Mutations in a helical minibinder against a TnsA endonuclease N-terminal domain-containing protein

The starting design is a 63-residue minibinder that lays two helices against its target, a TnsA endonuclease N-terminal domain-containing protein from Paenibacillus. All structures and effects described here come from computation, with no measurement of binding behind them.

Target sequence: MSYDWSNLDWKEEDHLYAPKRKVNNRNSHQHPHIIGSFYSHKMERLVEYESLGERLFYYYLELDHSVVRYYVQPVEILIHNLGEESWNHTPDTLVFRENTIPFLYQVKHEPEVERNERLEQVNNICEGYAQSHGWKYLVIYPKMMSFYVLEA

Starting design: QMSKEDIKEIFERDLPQAIRGYDIAKEEYKESKDEKEREKLKSDMEELKEFRDFLIRIIRKLE

Structure prediction before any mutation:
Amino acid sequence: MSYDWSNLDWKEEDHLYAPKRKVNNRNSHQHPHIIGSFYSHKMERLVEYESLGERLFYYYLELDHSVVRYYVQPVEILIHNLGEESWNHTPDTLVFRENTIPFLYQVKHEPEVERNERLEQVNNICEGYAQSHGWKYLVIYPKMMSFYVLEA
Amino acid sequence: QMSKEDIKEIFERDLPQAIRGYDIAKEEYKESKDEKEREKLKSDMEELKEFRDFLIRIIRKLE
Repeated sequence: MSYDWSNLDWKEEDHLYAPKRKVNNRNSHQHPHIIGSFYSHKMERLVEYESLGERLFYYYLELDHSVVRYYVQPVEILIHNLGEESWNHTPDTLVFRENTIPFLYQVKHEPEVERNERLEQVNNICEGYAQSHGWKYLVIYPKMMSFYVLEA
Repeated sequence: QMSKEDIKEIFERDLPQAIRGYDIAKEEYKESKDEKEREKLKSDMEELKEFRDFLIRIIRKLE
């Protein structure tokens, strides 16, 4: 299957996937985050990050020749279980790559050591949400060592 | 597509912020008195130092 994004002007996507959560410094003193922004050449605007993992992932997206466009905090997904209050979850990034479907990413620092049923439920709901849109859903753990290959 | 110089510029623009992040964490560690908070700050500080040093290395490789 071929996906050609070259004819999009991205105006509707920019509206639909505009950041759903304001980056703020709540609890920043308890956890010294690298909260900031940089200019994205692909988005032609500033993008904001809340963690080292997000910051590093966005670098990967800028460097990956196949990435056309990406949206941070792109959607709100309703998480619900019987007998519990519902809440909105915002995955970290929606990425459009040449010749493939869009990918919805959740960025995490490290994999879970033990099984976490609540996290598994959230991931299952996000995967279902992505499938309903024709997307893939992935959890990733960006590492600084992957830039090592850039020296060539 | 981005050139090697365009890529280097992304990292160069971000380096001052990475330096500040490490410096802030270091100062918070110096001022903190709670043992649990200090342990967390030390871990974060070390990660931020590694990130700063990583940016310096990659910028050098792209020169």

From the binder's first helix, I7, I10 and F11 reach a target surface that includes Y59 and L63, while D14 forms a salt bridge with target R55. From the second, L48, F51, F54 and L55 cover target I34, L52, Y59, M144 and F147, and D44 hydrogen-bonds to target H31. Each step mutates the parent, the best design up to that point, and is compared with it. Mutations always refer to the binder.

Step 1 combines D6E and I58Q, where D6 grazes target H41 and I58 rests on target L150. The pair is predicted to improve binding and is carried forward. E6 has no steady contact, Q58 lies against target F147 and L150, and binder E47 gains a hydrogen bond to the backbone of target L52, although binder I10 loses some packing. Glutamine may suit a partly exposed rim, but neither mutation can be credited alone.

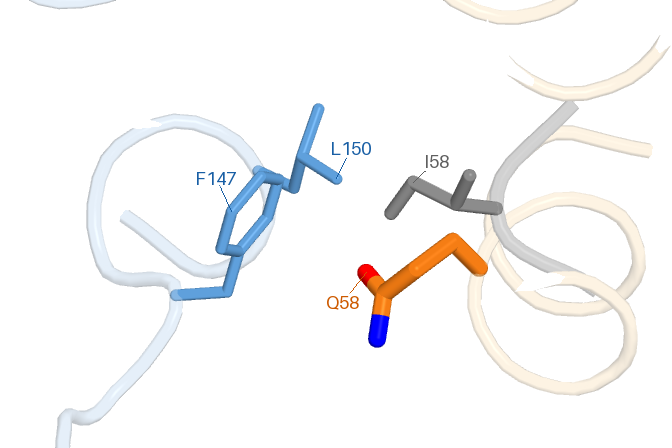
I58Q beside target F147 and L150, with the old side chain gray, the new one orange and target residues blue, as in all the close-ups. Dashes in these pictures mark polar contacts in a single prediction; some don't hold up in repeat predictions, and the text doesn't count them.

Step 2 introduces E47Y and F51M. Besides its hydrogen bond, E47 touches target I34 and L52, and F51 sits on target L52, R55 and Y59. The result is a large predicted loss, and the variant cannot be placed reliably on the target. Flexible methionine may fill the central site less well than a flat ring, or tyrosine may crowd position 47.

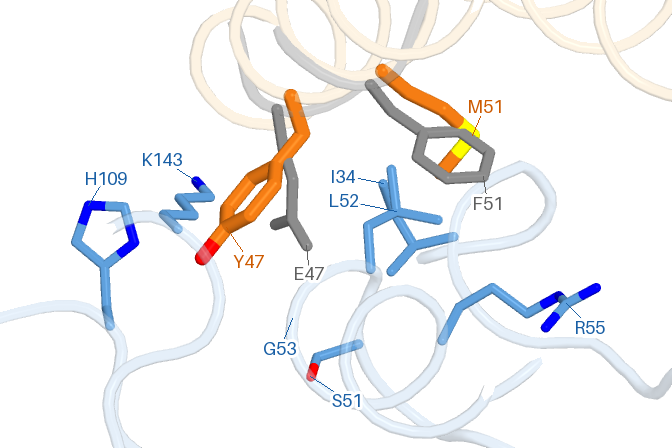
E47Y and F51M, overlaid on the parent's pose, near target I34, L52, R55 and H109.

Step 3 makes D44A and L55A. D44 hydrogen-bonds to target H31 and touches I34, while L55 leans on target Y59. Together the mutations are predicted to destabilize the complex severely, and no trustworthy pose emerges. Alanine can supply neither the hydrogen bond nor leucine's hydrophobic reach, and either deficit could be responsible.

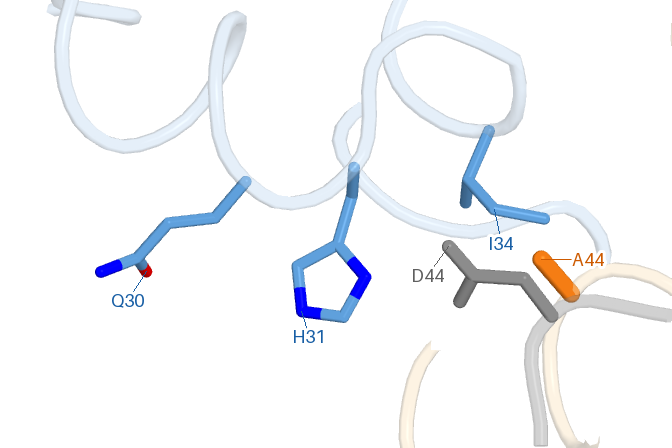
D44A, overlaid on the parent's pose, with target Q30, H31 and I34.

Step 4 pairs G21H, at a glycine that only skims target H33, with L55Y, at the leucine on target Y59. The variant is far inferior by the score, and its placement is uncertain. Both mutations add a ring, and there may be too little room for one or both.

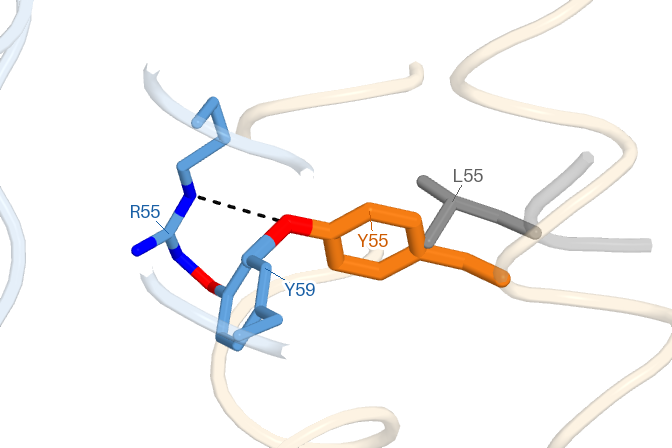
L55Y with target R55 and Y59.

Step 5 is I24E, at an isoleucine lying against target H33. It gives a predicted gain and joins the parent. E24 hardly reaches H33, but binder E28 now packs against that histidine, and binder Q17 hydrogen-bonds to target Y49. A polar side chain probably suits this exposed edge better and may let its neighbors settle against the target's loop.

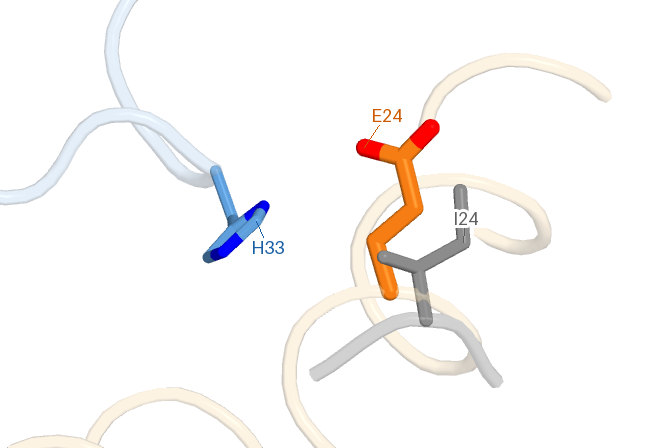
I24E next to target H33.

Step 6 is D14W, replacing the aspartate that pairs with target R55 and hydrogen-bonds to target Y59. It is predicted to impair binding severely, leaving no dependable model of the complex. Tryptophan lacks the negative charge and is much larger, so this single mutation suggests that the site needs a compact partner for the arginine.

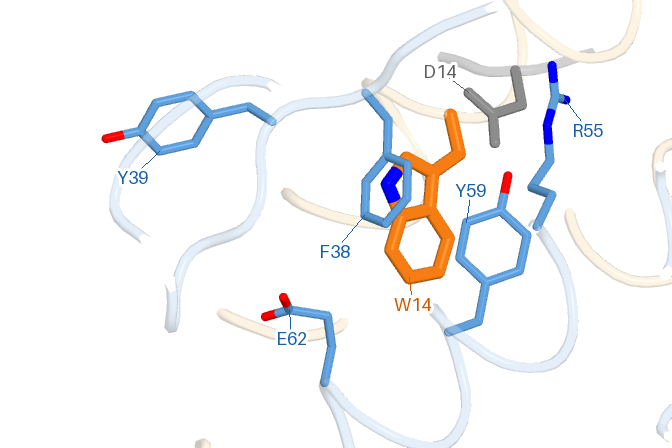
D14W among target F38, Y39, R55, Y59 and E62.

Step 7 returns to the glycine near target H33 with G21N. The mutation is predicted to be helpful and is kept. N21 also makes only marginal contact with H33; elsewhere, binder F11 gains contact with target L63, and the bond from binder Q17 to target Y49 disappears. These contacts do not clearly explain the gain, though replacing glycine may steady the helix.

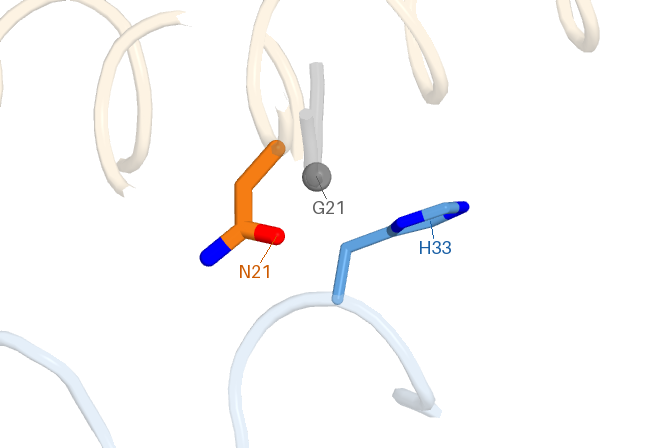
G21N next to target H33.

Step 8 combines I7E, E24D, K40R and L48N. In the parent, I7 touches target L63, E24 is at the fringe of H33, K40 lies along Q30 and H31, and L48 covers H33, I34 and L52. A large predicted loss follows, with no reliable pose. I7E and L48N are the likelier causes, since they put polar groups against hydrophobic target side chains, but neither is isolated.

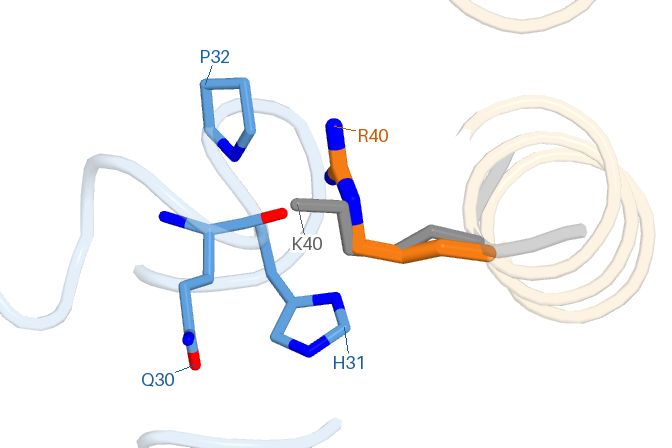
K40R, overlaid on the parent's pose, with target Q30, H31 and P32.

Step 9 reverses a charge with E9K, at a residue that has no lasting contact with the target. It is predicted to be harmless but offers no gain, so the parent stands. K9 is likewise out of contact, which probably explains the indifference to charge.

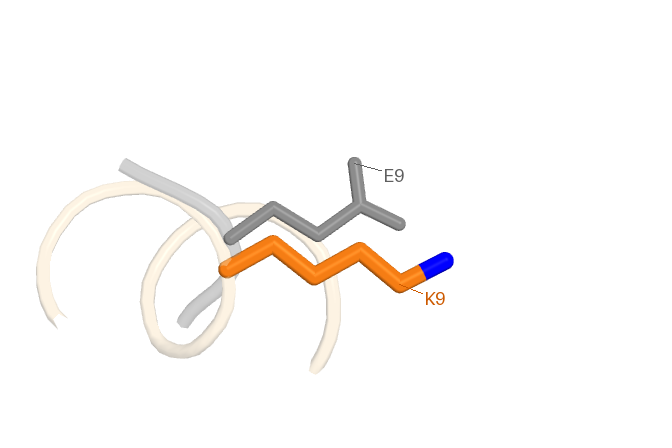
E9K, with no target residue near enough to be drawn.

Step 10 makes K40T, L48F, E50M and F51Y. K40 touches target Q30 and H31, L48 covers H33, I34 and L52, E50 forms a salt bridge with K143, and F51 contacts L52, R55, L56 and Y59. The set is predicted to be very harmful. The binder shifts: T40 moves to target H29, F48 also reaches H31, M50 touches L52, H109 and K143, and Y51 hydrogen-bonds to R55 but leaves Y59. Binder A25 and E28 lose target H33. The larger side chains at 48 and 51 may push the helices out of position, at a cost the new contacts do not repay.

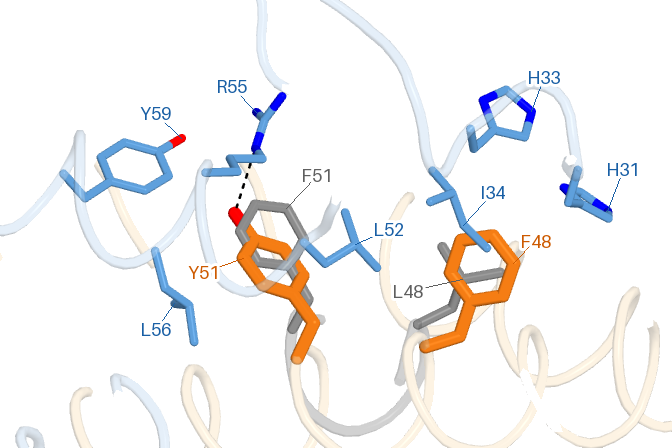
F51Y and L48F with target H31, H33, I34, L52, R55, L56 and Y59.

Step 11 is E24K, at the glutamate on the fringe of target H33. The variant is level with the parent by the score and is not adopted. K24 rests on H33 and binder Q58 on target L150, while binder F11 loses target L63. Since either charge serves, the gain in step 5 probably reflects a long polar side chain replacing isoleucine, with the sign of the charge unimportant.

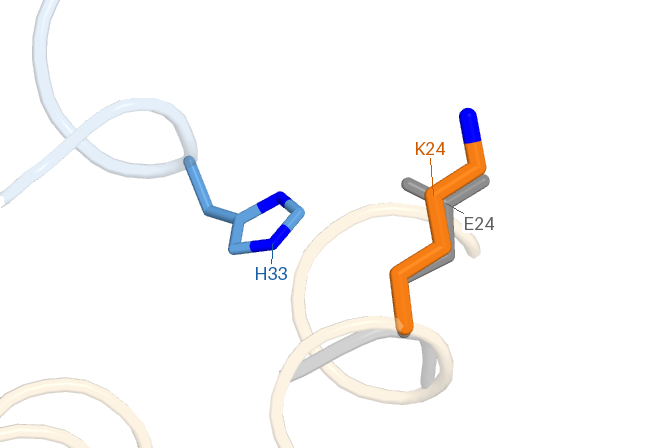
E24K next to target H33.

Step 12 is Q58L, where the glutamine now only brushes target F147 and L150. The mutation is predicted to impair binding, and Q58 stays. L58 packs against L150, as the original isoleucine did, but binder F54 loses target Y59. A branched hydrophobic residue at this rim may draw the helix away from more useful packing.

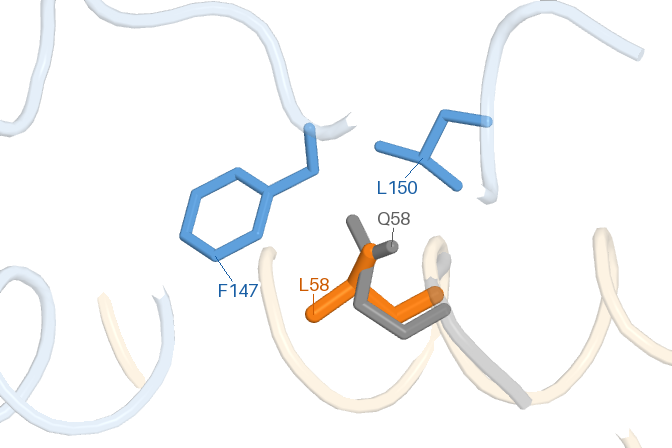
Q58L with target F147 and L150.

Step 13 is N21Y, at the asparagine just within reach of target H33. The variant is inferior by the score. Y21 lies against H33, and binder E24 hydrogen-bonds to it, but binder A25 and E28 lose that histidine, with E28 bonding to target H31 instead. The ring appears to displace a better arrangement, so a modest side chain seems to suit position 21 more than either glycine or tyrosine.

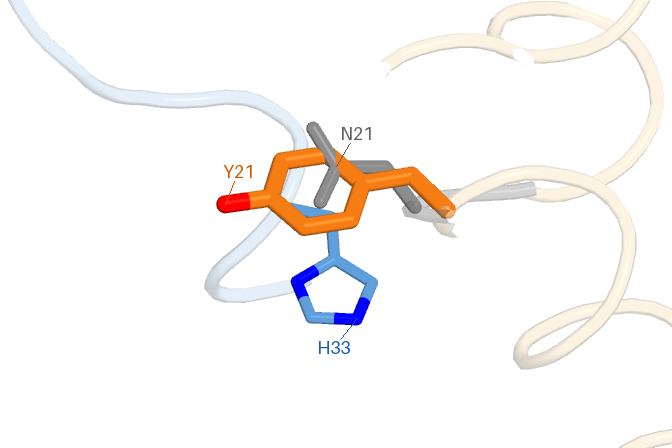
N21Y next to target H33.

Step 14 pairs F11L with E24N. F11 sits on target Y59 and L63, and E24 scarcely meets target H33. The pair is predicted to destabilize the complex markedly. L11 keeps only Y59, N24 remains marginal, binder I10 loses target Y59, and binder K40 loses target Q30 and H31. Given the tolerance of position 24 in step 11, removal of the aromatic ring is the likelier cause, though this is not tested alone.

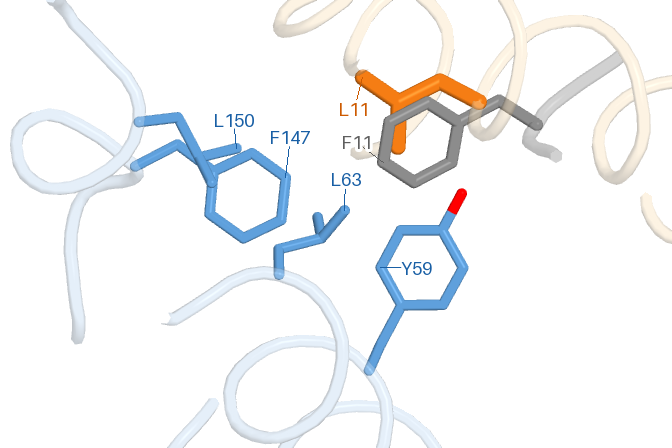
F11L with target Y59, L63, F147 and L150.

Step 15 is K40Y, at the lysine lying along target Q30 and H31. Predicted binding is essentially unchanged, and the parent is retained. Y40 touches only Q30, which suggests that this peripheral site needs neither the positive charge nor the contact with H31.

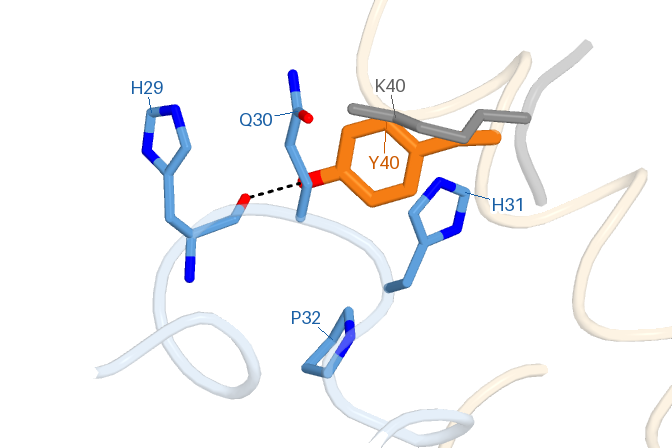
K40Y with target H29, Q30, H31 and P32.

Step 16 combines D14L, E47W, L55Y and R57W. D14 bonds to target R55 and Y59, E47 touches I34 and bonds to the L52 backbone, L55 rests on Y59, and R57 has no stable contact. The variant is far inferior by the score and has no credible pose. Removing the D14 salt bridge may be enough, in line with step 6, but three added aromatic residues could also contribute.

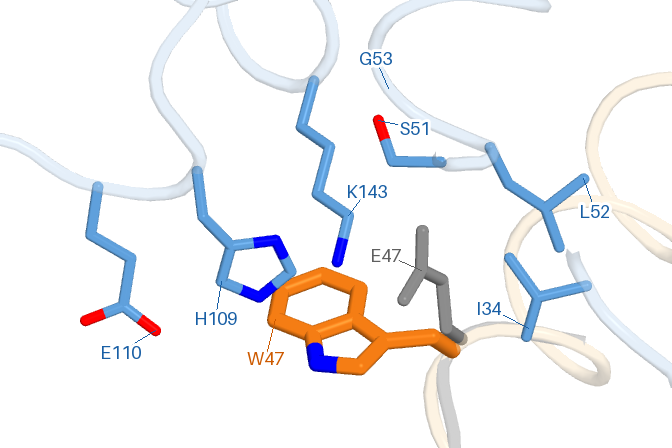
E47W, overlaid on the parent's pose, near target I34, L52, H109 and K143.

Step 17 makes I10M, K40I, E47K and K49A. I10 lies on target Y59, K40 on Q30 and H31, and E47 on I34 and L52, with its backbone hydrogen bond to L52; K49 makes no steady contact. The set is predicted to stabilize the complex and becomes the parent. M10 spans target Y59 and L63, I40 keeps Q30, K47 only grazes I34 and L52, and A49 stays clear. Binder F11 trades target L63 for F147, while binder E50 gives up its salt bridge to target K143 and joins binder F51 against target M144. Broader hydrophobic packing may outweigh the lost polar bonds, although the individual contributions are unknown.

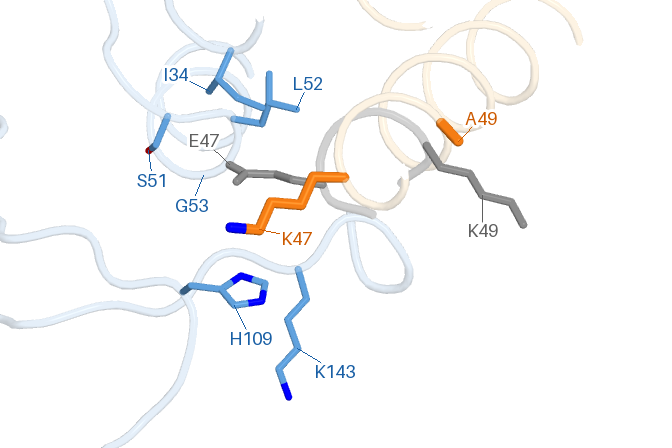
E47K and K49A near target I34, L52, H109 and K143.

Step 18 introduces I7S, E28S, K47H and L48H. I7 touches target L63, E28 hydrogen-bonds to and packs against H33, K47 skims I34 and L52, and L48 covers H33 and I34. The outcome is a large predicted loss, with the binder's position unresolved. As in step 8, positions 7 and 48 both become more polar, a plausible cause, though shortening E28 or adding a ring at 47 may also matter.

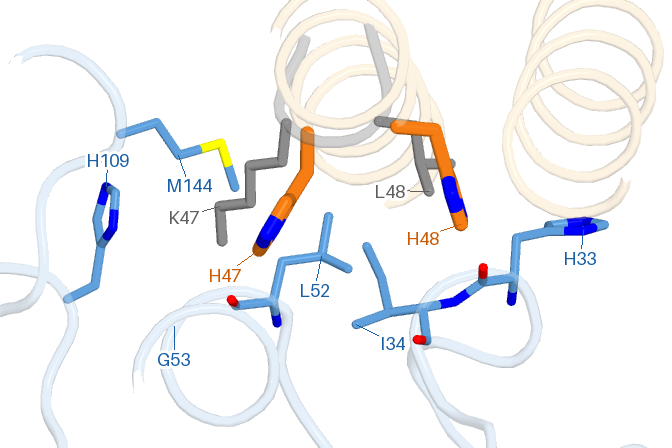
K47H and L48H, overlaid on the parent's pose, near target H33, I34, L52 and M144.

The best design is the product of step 17, carrying D6E, I10M, G21N, I24E, K40I, E47K, K49A and I58Q. It is far superior to the start by the score, and its interface is predicted with confidence. In this model, binder N21 also hydrogen-bonds to the backbone of target H33.

Final design: QMSKEEIKEMFERDLPQAIRNYDEAKEEYKESKDEKEREILKSDMEKLAEFRDFLIRQIRKLE

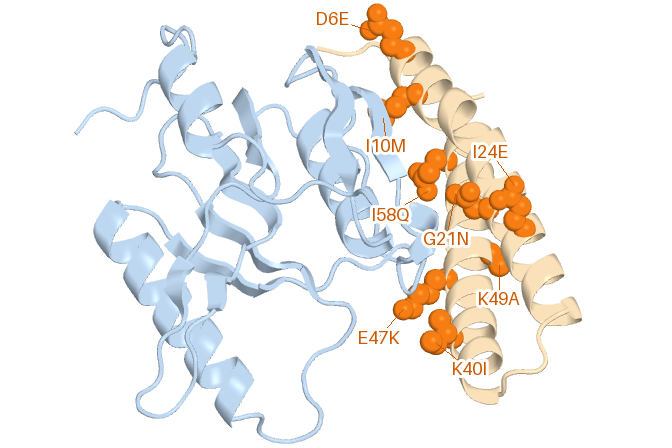
The whole final complex, with the target pale blue, the binder pale orange and side chains that differ from the start as orange spheres.

The predictions favor a binder that covers the target's surface around L52, L56, Y59, L63, M144 and F147 with closely fitting hydrophobic residues: aromatic F11, F51 and F54, and nonaromatic I7, M10 and L55, with L48 against target H33 and I34. They favor a compact acid at binder position 14 to engage target R55 and Y59, and the retention of binder D44 and E28 as hydrogen-bond partners for target H31 and H33. Of these anchors, only D14 is tested by a single mutation; the rest are inferred from contacts and combined changes.

At the binder's edges, the predictions favor asparagine at 21, a long polar residue of either charge at 24, and glutamine over leucine at 58, while positions 9 and 40 allow some freedom. They argue against tryptophan at 14 and tyrosine at 21 and, less directly, against polar residues at 7 and 48, smaller side chains at 11 and 55, and rings at 47 and 55. Extra contact from a mutated residue is not in itself predicted to help, particularly when neighboring residues lose their hold on the target.